Tuning a minibinder against a WD40 repeat-like protein

The starting design is a 63-residue minibinder with three strands and a helix. It lays its third strand alongside a strand near the N-terminus of its target, a Transducin/WD40 repeat-like superfamily protein from flowering plants (Mesangiospermae). All structures and binding changes described here are computed, not measured.

Target sequence: MAMAMEEPRKLRGHKSTATCCIASRDRPGIVLTSGEDGCICWFDLRCKDVQFIIDVGTEPVSSLCFKTGNENILYASCGNEIKSFDVHMLSATSWKPLESYNYNKDEVNQVVCNGRSSFLASADDSGDVKIIDIGQKCLYKTLRAGHTSVSLFRYFAPSRL

Starting binder: LNGPARSARLDGGRTVFVFPGDPDDPDPRQVVLVIYGDDDDPDRPLTPAELAELRRLAEAARR

Computed backbone of the complex, before any changes:
Amino acid sequence: MAMAMEEPRKLRGHKSTATCCIASRDRPGIVLTSGEDGCICWFDLRCKDVQFIIDVGTEPVSSLCFKTGNENILYASCGNEIKSFDVHMLSATSWKPLESYNYNKDEVNQVVCNGRSSFLASADDSGDVKIIDIGQKCLYKTLRAGHTSVSLFRYFAPSRL
Amino acid sequence: LNGPARSARLDGGRTVFVFPGDPDDPDPRQVVLVIYGDDDDPDRPLTPAELAELRRLAEAARR
């Protein structure tokens, strides 16, 4: 076979354009998508239909990531905010965010958790990267515009815990 | 599934995500997901341009 690619899987759940997709390592077959509709969709690839939809807010959800090493915590950007969720509560009727982080001044387009699960790095439309200390619930550092390359995330994901 | 998905916006508000194959697998296969909205026709086939974009993403995901 010249190209080793599975047949495309068609998934419906968003009312608008999907923006990000992450796969669970702890829950094989589970995929989450975010969208411009302000929603997160939870798919089980063994099923045809979306399992449930989380209405995060009125602004686009542009990025998702699990807390590294602990997929019970999900981080999502919605507008200029980053919200954390207890994944077990997402399938229940109660889905309120655990925390909200409001350090970015513009729409957050990417959020990642570092390898030691101690920091979030968040890129926004101003070109700044805000490094958030998860344990202290504070802004650790701002990397100014011009320092937002992918290599900065690899080097500046602190492992100081 | 491994790695971050690569993505591209397609026509009609569709988005494709391509997950890389497992490099430790002797026959690595990419997983391709196409997400479409409420008003999109799920039976509409991908256009030649959309297929070309999907192939570009699949090639990029192998690098």

The binder's Val32 and Val34 make backbone hydrogen bonds with the target strand running from Arg9 to Leu11, while its Leu33 and Ile35 rest on a largely hydrophobic surface around target Leu11. Each variant is compared with the template, meaning the best design so far, which at first is the starting binder.

Phe17, in the binder's second strand, lies against target Ala18, Thr19, Cys20 and Cys21. Is Phe17→Leu worth making? Probably not; binding is predicted to fall sharply. The variant cannot be placed reliably on the target. Leucine is still hydrophobic, but it may be unable to cover this stretch as a flat ring does.

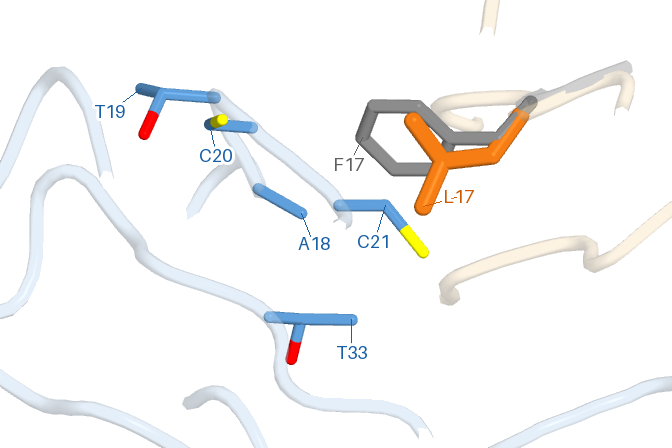
Phe17→Leu laid onto the template's pose, with the old side chain gray, the new one orange, and target Ala18, Thr19, Cys20, Cys21 and Thr33 blue. Each close-up shows one of several predicted models, with close polar atoms joined by dashes; only those that persist from model to model count as bonds in the text.

The binder's Arg9, in its first strand, touches target Thr17 and forms a salt bridge with target Glu36. Does Arg9→Lys disrupt association? No, predicted binding is about the same, and the template keeps arginine. Lysine makes the same contacts, suggesting that either long, positive side chain serves.

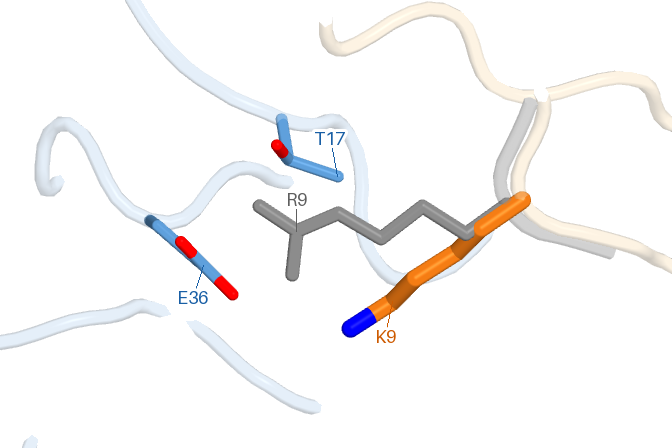
Arg9→Lys beside target Thr17 and Glu36.

Ala5, in a binder loop, only grazes target Cys21. Would Ala5→Pro raise or lower binding? Raise it, the prediction says, and proline enters the template. Its ring settles against Cys21, although binder Phe19 loses contact with target Ile22. Closer packing and a stiffer loop may both contribute.

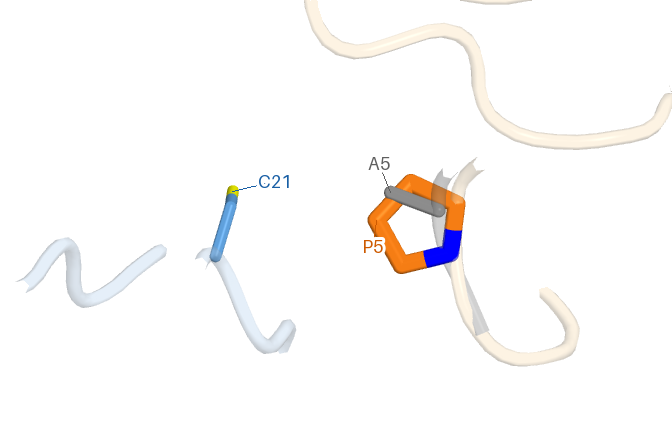
Ala5→Pro beside target Cys21.

The binder's loop residue Asp40 hydrogen-bonds through its backbone to target Arg12. Is Asp40→Ala worthwhile? Probably not; weaker binding is predicted. Alanine makes no lasting contact, the binder shifts, and its Gly37 and Asp38 lose backbone hydrogen bonds to target Arg12 and His14, respectively. Aspartate may help shape the loop in this template.

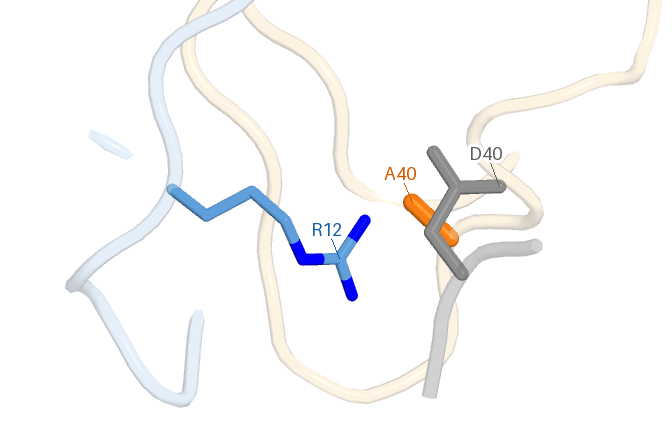
Asp40→Ala near target Arg12.

Back at binder Phe17, whose ring covers target Ala18 through Cys21, does Phe17→Trp disrupt association? Yes, the predicted loss is large, and no dependable binding pose emerges. Since the smaller leucine and the larger tryptophan both fare badly, the site seems to need phenylalanine's particular size and shape.

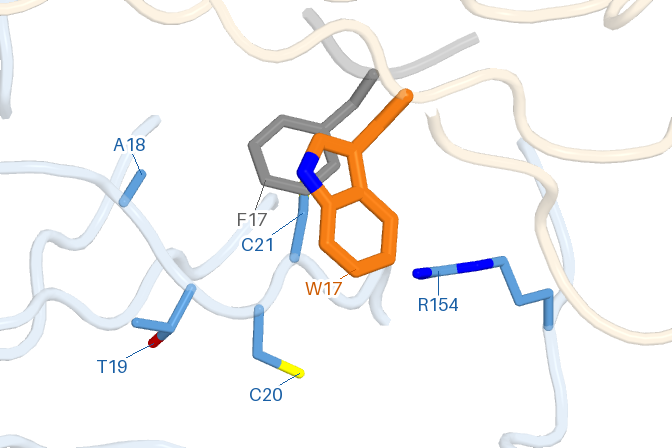
Phe17→Trp with target Ala18 through Cys21 and Arg154.

The binder's loop residue Pro28 just brushes target Ala4, and its Asp40 still bonds through the backbone to target Arg12. Would Pro28→Gly/Asp40→Ala raise or lower binding? It is expected to raise it, and both mutations are carried forward. Gly28 and Ala40 make only glancing contact with those target residues, so the contacts do not explain the gain. Because Asp40→Ala alone does worse on the same template, the glycine seems to make the difference, perhaps by freeing the backbone, though it may act only in combination.

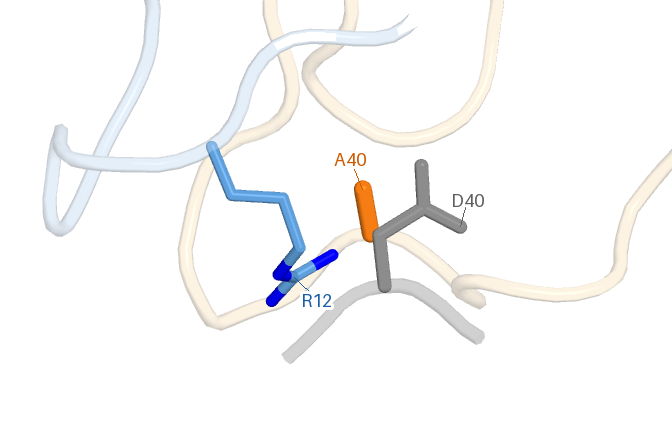
Asp40→Ala, from the paired variant, near target Arg12.

Phe19, in a binder loop, rests on target Cys21 and Ala23, while Leu54 in the binder's helix meets target Met5. Is Phe19→Ile/Leu54→Phe worth making? Probably not; a steep fall in binding is predicted. The variant has no reliable pose. Removing a ring at one site could leave a gap, and adding one at the other could cause crowding, but neither mutation can be singled out.

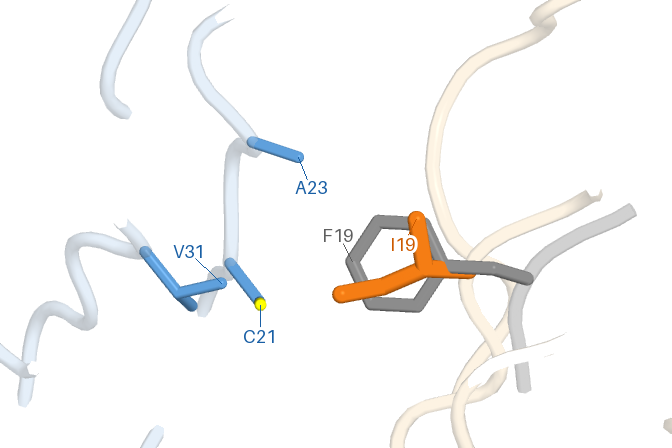
Phe19→Ile with target Cys21, Ala23 and Val31.

Does Leu54→Ile, changing only that helix contact with target Met5, disrupt association? No, association is predicted to improve, and this becomes the template. Ile54 still lies against Met5. Elsewhere, binder Arg29 gains a hydrogen bond to the backbone of that methionine, binder Pro42 meets target Arg12, and the backbone of binder Arg44 bonds to target Lys10, while binder Arg55 leaves target Met3. Isoleucine branches closer to the backbone than leucine, which may seat the helix and nearby loops more favorably.

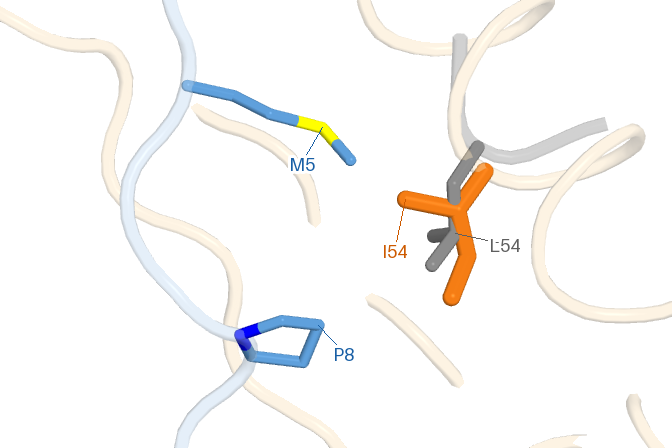
Leu54→Ile beside target Met5 and Pro8.

Gln30, in the loop before the binder's third strand, touches target Met3 and Met5 and pairs its backbone with target Ala4 and Glu6. Would Gln30→Tyr raise or lower binding? Lower it, according to the prediction. Tyrosine keeps the backbone bonds and the Met3 contact, but both it and binder Arg29 lose hold of Met5, and binder Arg44 loses its bond to target Lys10. A rigid ring may fit beside Met5 less well than flexible glutamine.

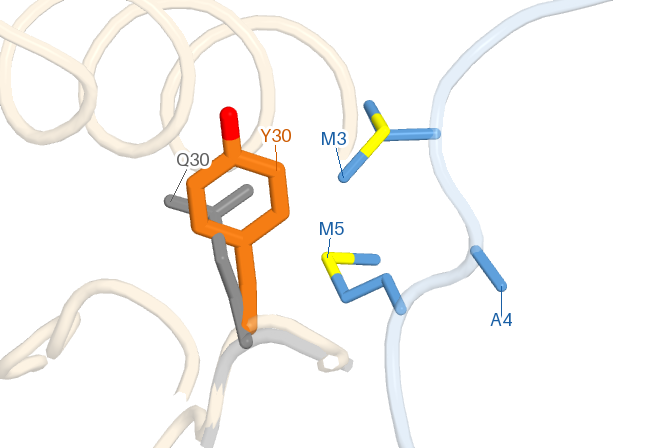
Gln30→Tyr with target Met3, Ala4 and Met5.

Leu46, in a binder loop, sits against target Pro8. Is there anything to gain from Leu46→Ser? Probably not; binding is predicted to drop. Serine gives up Pro8 and only skims target Lys10. A short polar side chain is likely a poor substitute for leucine against proline's nonpolar ring.

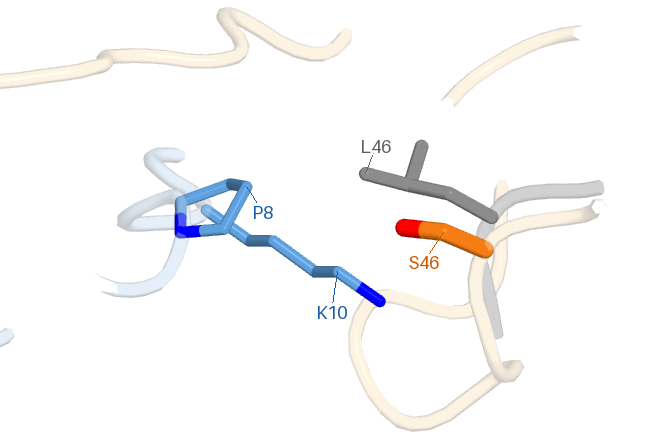
Leu46→Ser with target Pro8 and Lys10.

The binder's loop residue Gly37 shares a backbone hydrogen bond with target Ser16. Does Gly37→Glu disrupt association? No, little change is expected, and the template stays. Glutamate touches target Ser16 and Thr17, hydrogen-bonds to the latter, and bonds through its backbone to target Arg12. Losses elsewhere may cancel these gains: binder Arg9 gives up its salt bridge, binder Thr15 its bond to target Ala18, and binder Pro42 its packing against target Arg12.

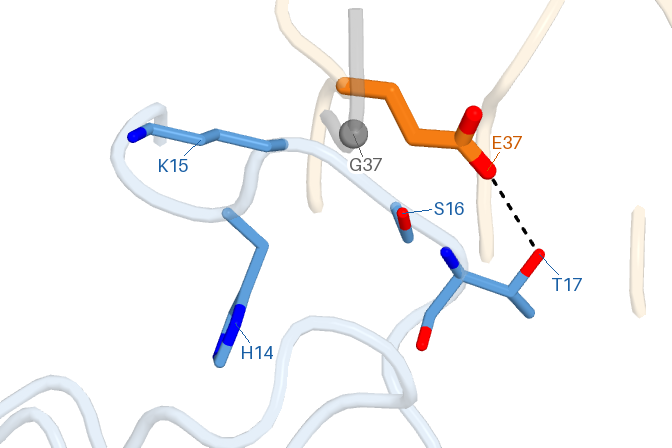
Gly37→Glu beside target His14, Lys15, Ser16 and Thr17.

Return to binder Gln30, which lies along target Met3 through Glu6. Would Gln30→Val raise or lower binding? The expected result is lower binding. Valine keeps target Met5 and the backbone bond to Glu6 but loses Met3 and the bond to Ala4. Binder Val32 also leaves Met5, and binder Arg44 releases target Lys10. Taken with tyrosine, this suggests that glutamine's mix of reach and flexibility suits the site.

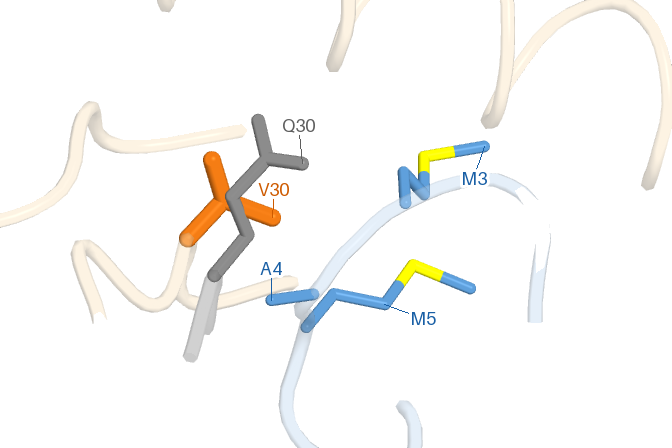
Gln30→Val with target Met3, Ala4 and Met5.

Asp39, in a binder loop, hardly reaches target Arg12. Is Asp39→Ala worth it? Probably not; predicted binding falls. Alanine has no stable contact, binder Arg29 parts from target Met5, and binder Arg44 loses its bond to target Lys10. These losses lie away from the mutation, so the effect may be indirect.

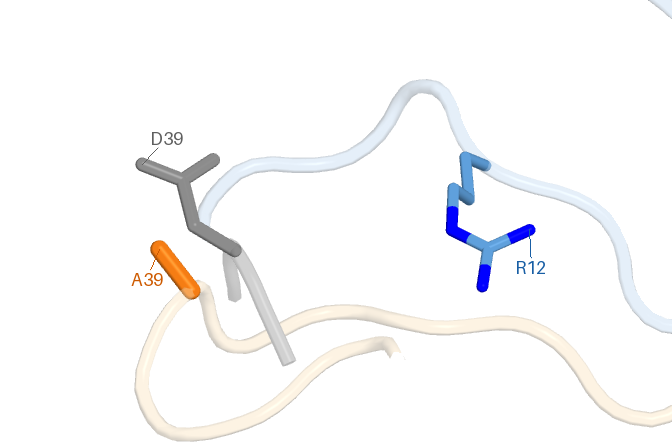
Asp39→Ala near target Arg12.

Does Asp39→Ile, at that same faint contact with target Arg12, disrupt association? No, computed binding is roughly unchanged, and aspartate stays in the template. The binder takes a different pose, however, with Ile39 against target Ala2, Met3 and Ala4 and its backbone bonded to Ala2. These contacts may compensate for losing aspartate, so the tie does not show that the residues do the same job.

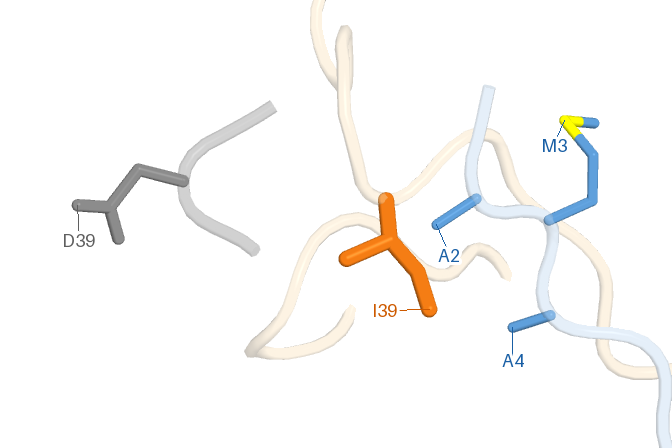
Asp39→Ile with target Ala2, Met3 and Ala4, the old binder laid onto the new pose.

Binder Gly37 still has its backbone bond to target Ser16. Would Gly37→Ile raise or lower binding? A rise is predicted, and isoleucine joins the template. It trades that bond for packing against target Lys15 and Ser16, and the backbone of binder Gly13 gains a bond to target Thr17. Binder Pro42 stops packing against target Arg12, and binder Arg44 loses its bond to target Lys10, which therefore looks dispensable. Isoleucine may do better than glutamate by covering the nonpolar part of Lys15 while leaving binder Arg9 and Thr15 engaged.

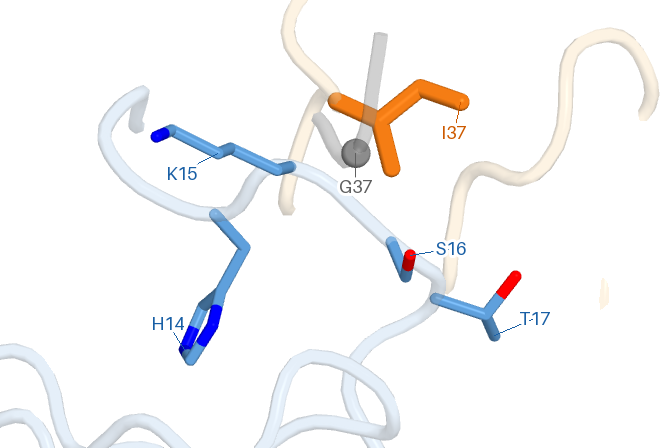
Gly37→Ile beside target His14, Lys15, Ser16 and Thr17.

The binder's Pro5 rests on target Cys21, and Ala58 in its helix touches target Met5. Is Pro5→Met/Ala58→Trp worth making? Probably not; binding is predicted to be far weaker. The new methionine keeps the Cys21 contact, and tryptophan spreads over target Met3, Ala4 and Met5. Yet binder Gln30 loses its packing against target Met5 and its backbone bonds to target Ala4 and Glu6. The bulky ring may displace this segment, though the loss of proline could also matter and the mutations are not tested apart.

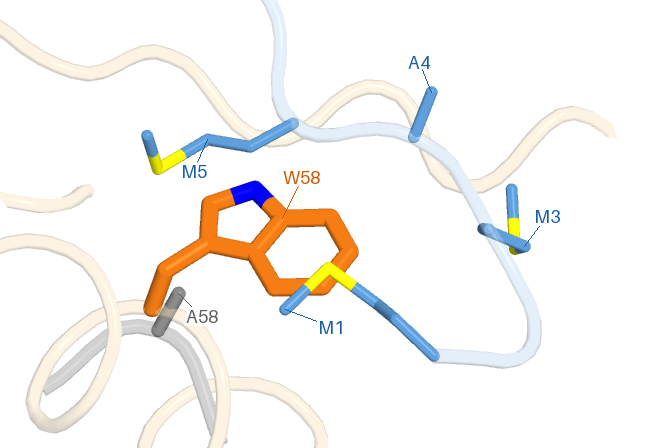
Ala58→Trp with target Met1, Met3, Ala4 and Met5.

The best design of the series carries Ala5→Pro/Pro28→Gly/Gly37→Ile/Asp40→Ala/Leu54→Ile. It is predicted to bind far better than the start, and its interface is modelled with confidence.

Final binder: LNGPPRSARLDGGRTVFVFPGDPDDPDGRQVVLVIYIDDADPDRPLTPAELAEIRRLAEAARR

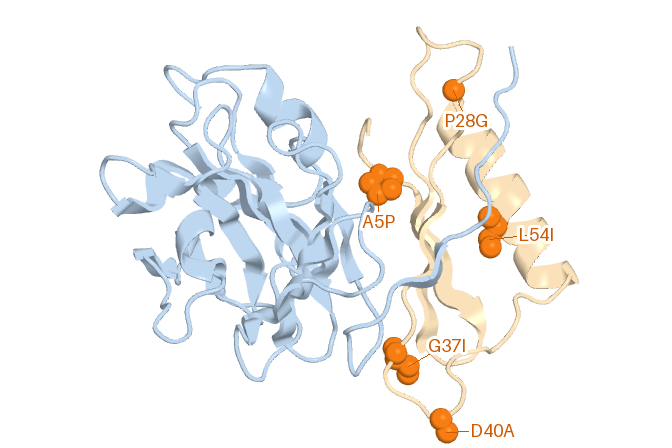
The whole final complex, with the target pale blue, the binder pale orange, and side chains that differ from the start as orange spheres.

The predictions favor a binder that pairs its backbone with target Arg9 through Leu11 and surrounds that pairing with well-fitted hydrophobic side chains. Binder Val32 through Ile35 form this center, though none is varied here. Beside it, binder position 17 prefers phenylalanine to leucine or tryptophan, and position 5 prefers proline to alanine against target Cys21. Isoleucine is favored at binder position 37, against target Lys15 and Ser16, and at 54, against target Met5. Binder Leu46 suits target Pro8, and either arginine or lysine at binder position 9 can meet target Glu36.

Along the target's N-terminal loop, the predictions favor glutamine over tyrosine or valine at binder position 30, and binder Gly28 in company with Ala40. They argue against serine at binder position 46, alanine at 39, alanine at 40 on its own, and the pairs Phe19→Ile/Leu54→Phe and Pro5→Met/Ala58→Trp. Added bulk or new contacts are best judged together with whatever they displace elsewhere in the interface.